Researcher: Which surface of the target does this minibinder cover? The target is gamma-interferon-inducible lysosomal thiol reductase from Coccomyxa, and the binder has 83 residues.

Target: MTGLFITAALYWHAEARSEHPALRTGVQDSAAAAVKVTFIGESLCPDCAAFTADVLDPIYSSDLKEFVDLDYVGWGNAKNNSGTIECQHGRRECKLNKALNCAQHKSRNQEDFFIFLLCLEKTAFSSTDDEVLETCSSHAKLDEKSLRQCMDGKLGEELEVKANLATPAHQYVPWILVDGVPLAADCGNLATYVCLAYKGKKPQLCSEPQPFHVCPGAPSTPRAGLKSGSASR

Starting binder: DKSKRLLVIATKVGKKLVLIFIDLDTGDTKTVTLKHDGDVRSMSPAPSGNLLIVQVDTKNKEAFLYEIDADGKVLEEYRMIEQ

Structure prediction before any mutation:
């Protein structure tokens, strides 16, 4: 009994590469480049908070953290209407997005930035801006005065412009890319995608099955290009 | 080197996921049957130029991420478990 149903189709150019064999002899086990993970997000998006806590935090609590190069882009579904920036969740989101962009720029390393990101995403809904900035900078060992100077100055404005320019077409937030490839509704499976994308010796975690998660905020049905931001709360 | 223009059709035959690779310049086809049960959830190009496929088996609460080259060879396979 055969049932032949077309479930999906993909068209793309497959480039034939002219390759010489890589020399393997004499090469020490050097780390390959960490996998670039781009997080197009928003400071006041509940689904971004869920992604940070449920998908990213387990990665940073595991051996996989050494294999991720996180690039947070705090623009999300903001719009630049003729020089006026309008954030999906209001002016407070614009301010806190700048705090995230500034914290990424100012942190000693990405692990400290992640601590700030997780803290802000978890506390912003129940705390004032001053409380969030004070608490989360303290947890992340980030100088609060330096953070506020960035947020309130030219650097913060430059980082906001950079975040806008770095934001690709997307259908909702959180929008996650691994080495430039959008995960779309598969964003909950980030750990498995990092394992696949990493080209060096993989950590033991990659030889074990990982959880299969639904991406927070993604539609439950297969997608045709929908309006930007419609899946975020 | 030349680039190939490929169309990949994912189709389910019984419980198995079957991929049909069609070279749009020559009309040549190649068929690959993936070894696990389940239907395609997503297909996307990888930065490498290879094909990424997520297959989900809702009955057994598992999923698989495959990287597959232009010749239909499975290069990597990762199992995921529904929590």
């Amino acid at each position: 009994m055969t049932g032949l149903f077309i479930t999906a189709a993909l068209y793309w150019h497959a480039e034939a590469r002219s390759e010489h064999p890589a020399l393997r002899t004499g090469v020490q086990d050097s780390a390959a480049a960490a996998v670039k993970v781009t997080f197009i997000g928003e400071s006041l998006c509940p689904d971004c908070a869920a992604f940070t806590a449920d998908v990213l935090d387990p990665i940073y609590s595991s051996d996989l953290k050494e294999f991720v190069d996180l690039d947070y882009v705090g623009w999300g579904n903001a719009k630049n209407n003729s020089g006026t920036i309008e954030c999906q969740h209001g002016r407070r989101e614009c301010k806190l997005n700048k705090a995230l962009n500034c914290a990424q720029h100012k942190s000693r390393n990405q692990e400290d930035f992640f601590i700030f990101l997780l803290c802000l995403e978890k506390t912003a809904f129940s705390s004032t801006d001053d409380e969030v900035l004070e608490t989360c900078s303290s947890h992340a060992k980030l100088d609060e005065k330096s953070l506020r100077q960035c947020m309130d100055g030219k650097l913060g404005e430059e980082l906001e412009v950079k975040a806008n320019l770095a934001t690709p077409a997307h259908q909702y937030v959180p929008w996650i890319l691994v080495d430039g490839v959008p995960l779309a509704a598969d964003c909950g499976n980030l750990a498995t995608y990092v394992c696949l994308a990493y080209k060096g010796k993989k950590p033991q975690l990659c030889s074990e099955p990982q959880p299969f998660h639904v991406c927070p905020g993604a539609p439950s049905t297969p997608r045709a290009g929908l309006k930007s931001g419609s899946a975020s709360r | 080197d030349k680039s190939k223009r490929l169309l990949v059709i994912a189709t389910k035959v019984g419980k198995k996921l079957v991929l049909i690779f069609i070279d749009l310049d020559t009309g040549d086809t190649k068929t690959v049957t993936l070894k696990h049960d389940g239907d395609v959830r997503s297909m996307s190009p990888a930065p490498s130029g290879n094909l990424l496929i997520v297959q989900v088996d809702t009955k057994n609460k598992e999923a698989f991420l495959y990287e597959i080259d232009a010749d239909g060879k499975v290069l990597e396979e990762y199992r995921m478990i529904e929590q």

Modeller: It pairs with the target's N-terminal strand, around F5 to A14, and covers a patch comprising target D186, the helix around L196, the lysines K199 and K202, and the loop through F212. The structures and binding effects described here are plausible computed estimates, not measurements.

Researcher: What happens with I9M+R79K?

Modeller: Binder I9 rests against target I6, and binder R79 shares a backbone hydrogen bond with target Q210. The pair is computed to be unfavorable. The new residues keep those contacts, but binder E67 loses its salt bridge to target K199. Nothing at the substituted sites clearly explains the result.

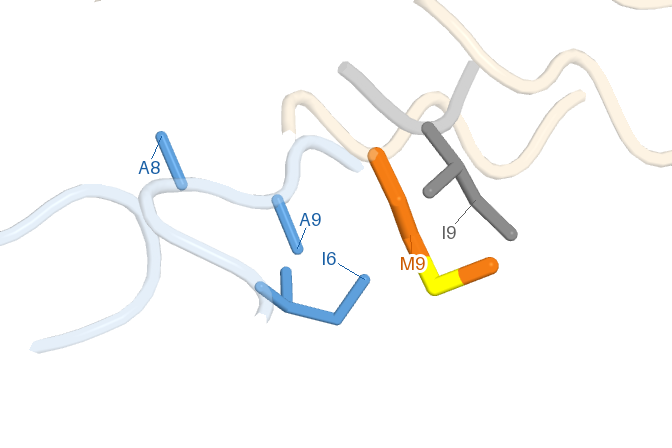
I9M near target I6, A8 and A9, with the old side chain gray, the new one orange and target residues blue. Each close-up shows one of several predicted models, with close polar atoms joined by dashes; the discussion ignores those that don't recur across predictions.

Researcher: And E76D+I81T?

Modeller: Binder E76 forms a salt bridge with target K202, while binder I81 touches target P209 and pairs with the backbone of target Q210 and F212. This variant is computed to be strongly unfavorable. The backbone pairing survives, but D76 has no stable partner and T81 leaves target P209. Shorter reach at either position could be responsible.

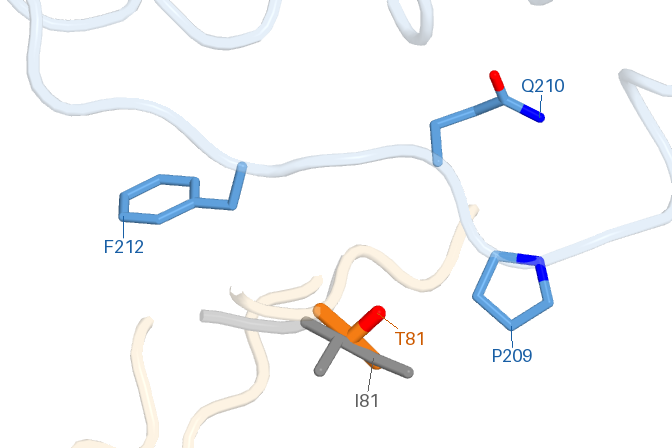
I81T beside target P209, Q210 and F212.

Researcher: What about reversing a charge with E67R?

Modeller: Binder E67 lies against target L196 and pairs with target K199. The reversal is computed to be highly unfavorable. Arginine touches target P21 and L196, but the salt bridge is gone, suggesting that the lysine needs an acidic partner here.

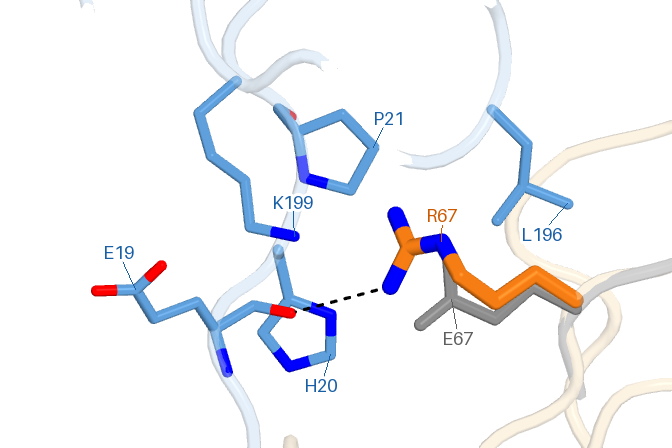
E67R among target P21, L196 and K199.

Researcher: How does A46S+P47Y fare?

Modeller: Binder A46 grazes target V181, and binder P47 sits against target D179 and V181. Together the substitutions are computed to be very unfavorable. Serine still only grazes, while tyrosine keeps target D179 but loses V181. Lost packing or a looser loop may contribute, though neither substitution is isolated.

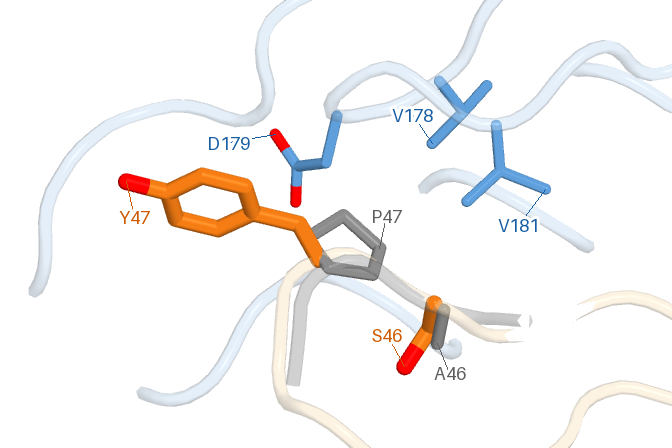
A46S+P47Y near target V178, D179 and V181.

Researcher: What does L6E+V54A do?

Modeller: Binder L6 pairs with the backbone of target W12 and nestles against W12 and A14; binder V54 just reaches target D186 and Y193. The combination is computed to be strongly unfavorable, and no reliable bound arrangement emerges. A charge in a nonpolar patch is a plausible cause, as is the smaller side chain at 54.

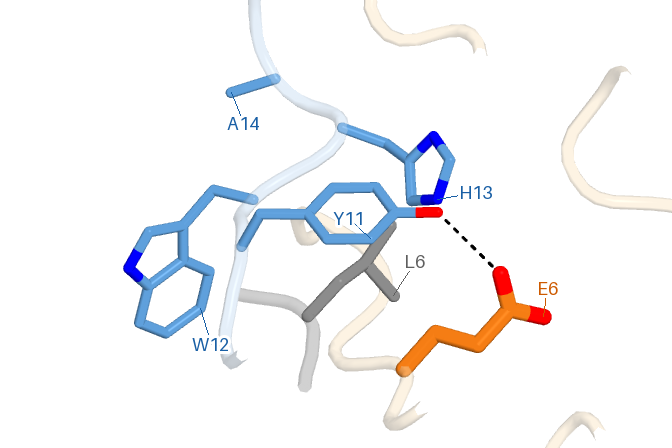
L6E alongside target Y11, W12, H13 and A14.

Researcher: And D1S+V8A?

Modeller: Binder D1 brushes target A16 and R17. Binder V8 pairs with the backbone of target L10 and touches target W12. This variant is computed to be favorable and becomes the current lead. Serine brushes target E15, alanine retains valine's contacts, and binder A10 and T11 gain packing along the target strand, although T11 loses a hydrogen bond. A smaller side chain may let the strands settle together, but D1S could also contribute.

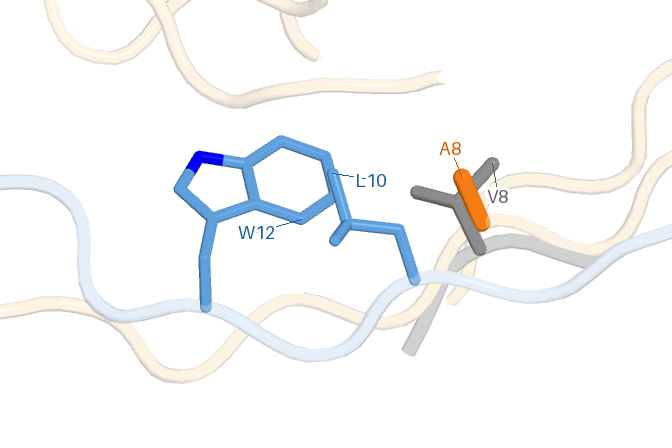
V8A beside target L10 and W12.

Researcher: With that pair carried forward, what does E76K do?

Modeller: In the current lead, binder E76 forms salt bridges with target K199 and K202. Lysine here is computed to be highly unfavorable. It touches target L196 but sits close to target K202, and binder E67 also loses its salt bridge. Repulsion replacing attraction is the likely reason.

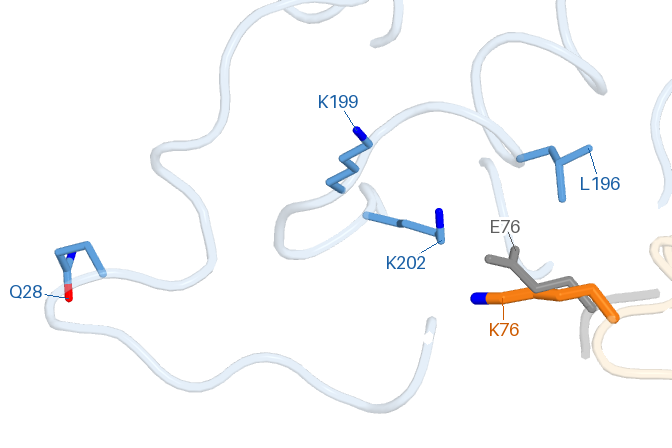
E76K near target L196, K199 and K202.

Researcher: What about V13T+E67D?

Modeller: Binder V13 skims target T2, G3 and L4, while binder E67 pairs with target K199. The result is computed to be strongly unfavorable. Threonine settles against target T2, and aspartate meets target L196 without forming the salt bridge. Taken with E67R, this suggests that position 67 needs length as well as negative charge, though V13T may share the cost.

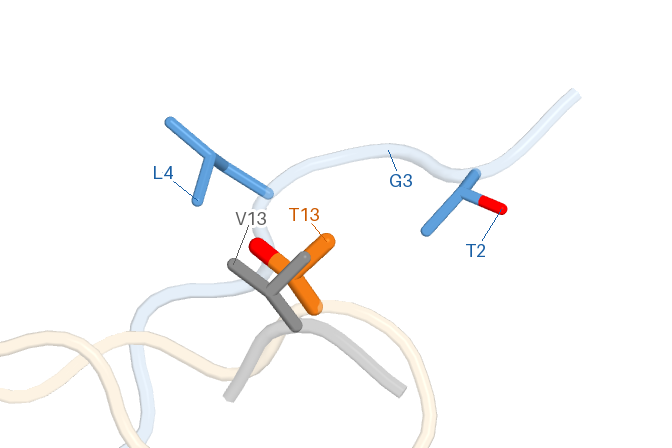
V13T beside target T2, G3 and L4.

Researcher: How does Y78V compare?

Modeller: Binder Y78 lies across target T192, C195 and L196, hydrogen bonding to target K202 and the C195 backbone. Replacing it is computed to be very unfavorable. Valine retains only target T192 and L196, presumably because it lacks the ring's reach and the hydroxyl's bonding ability.

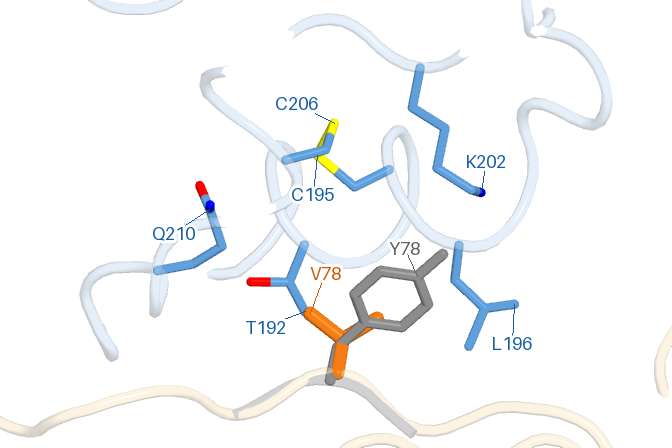
Y78V with target T192, C195, L196 and K202.

Researcher: And V40H?

Modeller: Binder V40 touches target T7 and A8. The substitution is computed to be roughly neutral, so the current lead stays. Histidine keeps target A8, and hydrogen bonding to target T7 shifts from binder A10 to T11. The gains and losses may cancel.

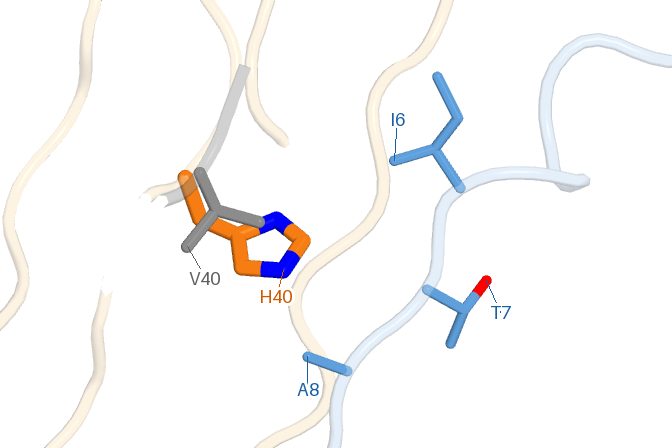
V40H near target I6, T7 and A8.

Researcher: What comes of V13I+M43F?

Modeller: Binder V13 only skims the target's N-terminus, and binder M43 rests on target A8 and L10. This pair is computed to be unfavorable. Isoleucine engages target L4 and phenylalanine adds target A9, but binder D39 loses its hydrogen bond to target T7. The added bulk may shift the strand.

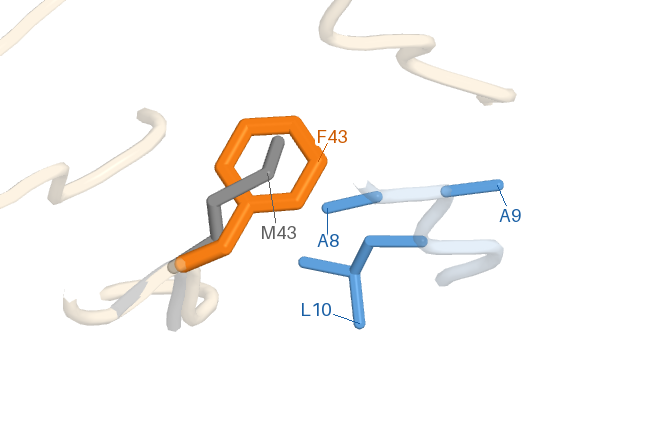
M43F against target A8, A9 and L10.

Researcher: What about S48W+I81Y?

Modeller: Binder S48 has no lasting contact, while binder I81 touches target P209 and pairs with that loop's backbone. The variant is computed to be unfavorable. Tryptophan reaches target H20, D179 and V181, and tyrosine adds packing against target Q210 and P211. Binder D39 and V40 lose contacts with the target strand, which may outweigh those additions.

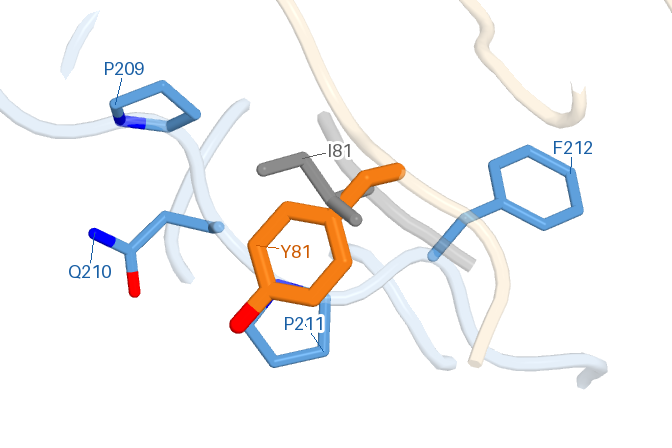
I81Y along target P209, Q210, P211 and F212.

Researcher: And V54L?

Modeller: Binder V54 makes only glancing contact with target D186 and Y193. Leucine is computed to be favorable, and this variant becomes the current lead. It fits against target D186 and F212, while binder Y78 gains target C206. The longer nonpolar side chain probably fills space that valine leaves open.

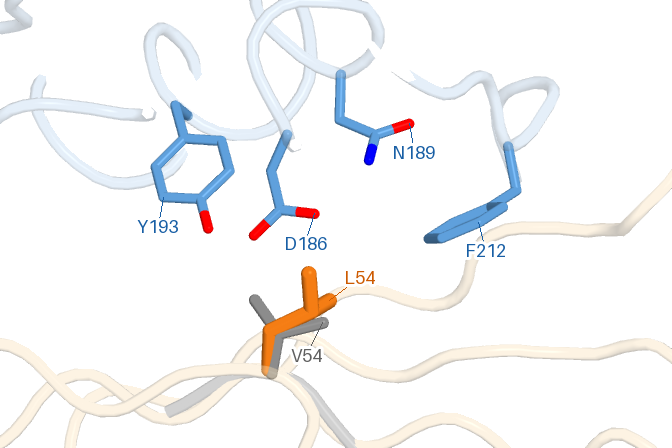
V54L among target D186, N189, Y193 and F212.

Researcher: On that background, what does E76R do?

Modeller: Binder E76 still pairs with target K199 and K202. Arginine is computed to be strongly unfavorable, and the binder cannot be placed with confidence. As with E76K, a positive charge facing these lysines is the likely problem.

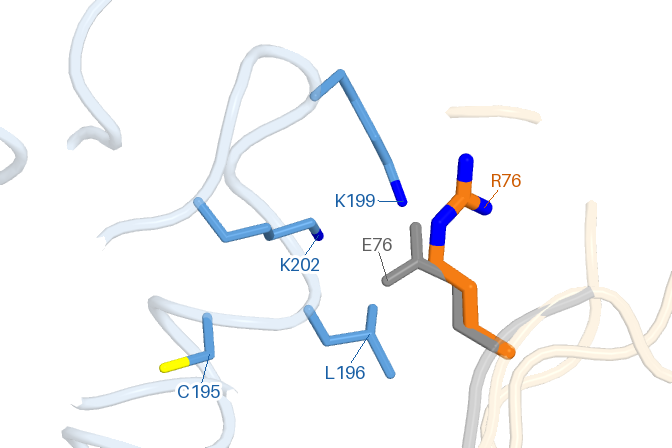
E76R, overlaid on the earlier design's pose, near target L196, K199 and K202.

Researcher: How about V13N+Y78V?

Modeller: Binder V13 now touches target T2 and L4, and binder Y78 spans target T192, C195, L196 and C206 with its hydrogen bonds intact. The combination is computed to be unfavorable. Asparagine keeps only target L4, and valine only target T192 and L196. Losing tyrosine probably matters again; because the current lead has changed, the milder penalty cannot be credited to V13N.

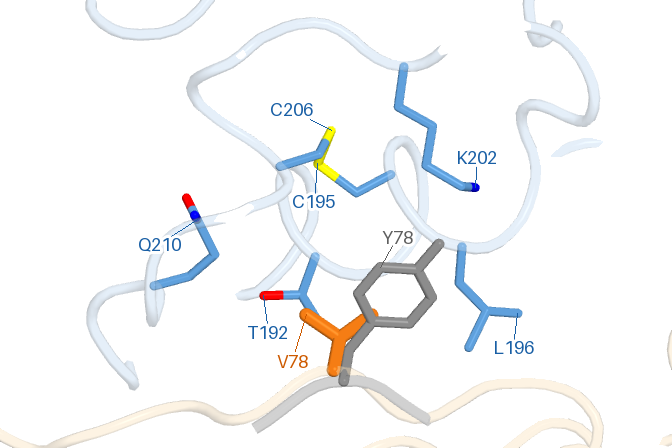
Y78V beside target T192, C195, L196 and C206.

Researcher: What happens with P45W+M80N?

Modeller: Binder P45 sits against target L10 and W12, and binder M80 lies among target N189, T192, Q210 and F212. These substitutions are computed to be highly unfavorable, leaving no trustworthy model of the complex. Tryptophan may crowd the strand, or asparagine may be too short and polar to replace methionine.

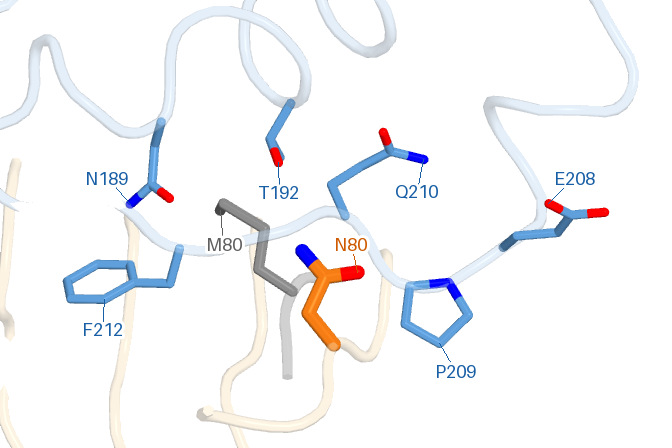
M80N amid target N189, T192, Q210 and F212.

Researcher: And D39H+P47R?

Modeller: Binder D39 hydrogen bonds to target T7, and binder P47 touches target D179 and V181. The pair is computed to be about neutral and is not kept. Histidine has no steady partner, while arginine forms a salt bridge with target D179. That may offset the lost hydrogen bond, or neither interaction may matter much.

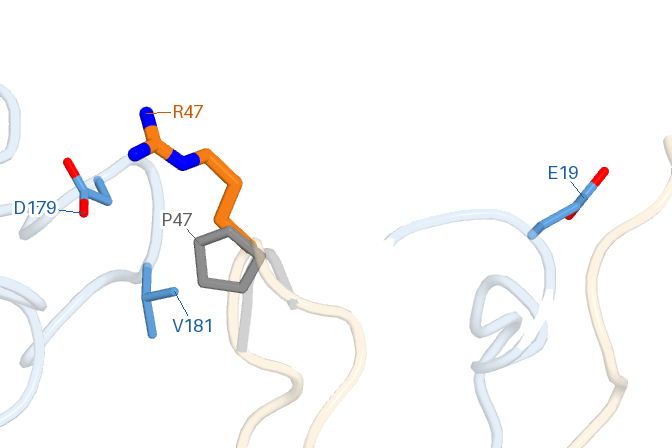
P47R near target E19, D179 and V181.

Researcher: What does R41S do?

Modeller: Binder R41 forms a salt bridge with target D186 and leans on target F212. Serine is computed to be unfavorable. It scarcely reaches target D186, so the cost likely reflects losing both charge and length.

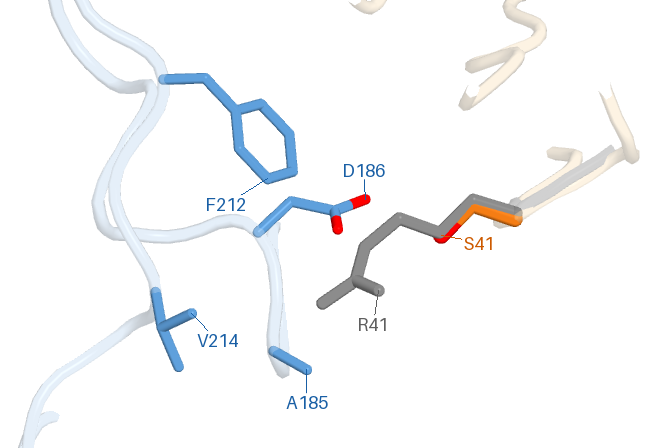
R41S with target A185, D186, F212 and V214.

Researcher: Which design is best overall?

Modeller: The one carrying D1S+V8A+V54L. It is computed to be far more favorable than the start, with a confidently predicted interface.

Final binder: SKSKRLLAIATKVGKKLVLIFIDLDTGDTKTVTLKHDGDVRSMSPAPSGNLLILQVDTKNKEAFLYEIDADGKVLEEYRMIEQ

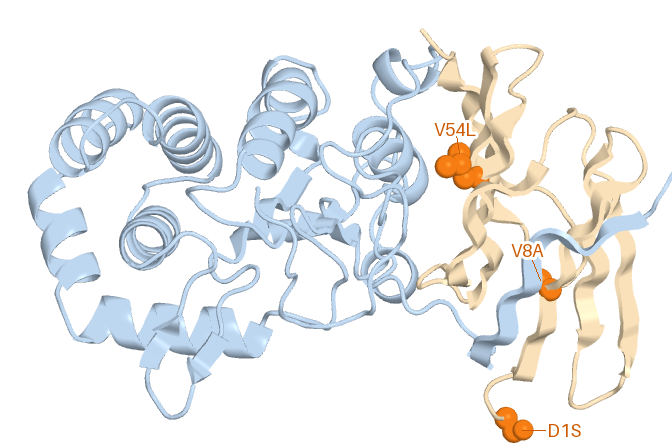
The final complex, with the target pale blue, the binder pale orange and side chains that differ from the start as orange spheres.

Researcher: So what does this target want from a binder?

Modeller: The predictions favor backbone pairing at both ends: binder residues 4 to 12 along the target's N-terminal strand, and binder R79 and I81 along target Q210 and F212. Around target W12 they favor compact nonpolar residues, namely binder L6, A8 and P45, although the alanine's benefit is seen only together with S1.

They also favor long, complementary charges: binder E67 and E76 facing target K199 and K202, and binder R41 facing target D186. Tyrosine at binder position 78 supplies packing and hydrogen bonds at the target helix, leucine at 54 reaches target F212, and binder M80 and I81 provide nonpolar packing along the adjoining loop.

The clearest things to avoid are positive charge at binder positions 67 and 76, and short side chains at 41 and 78. Paired substitutions also argue, less directly, against shortening those glutamates, putting a charge at 6, or placing small polar residues at 80 and 81. Extra bulk deserves caution, since variants with new aromatic rings at 43, 45, 47, 48 or 81 are all computed to be unfavorable, even where they add contacts.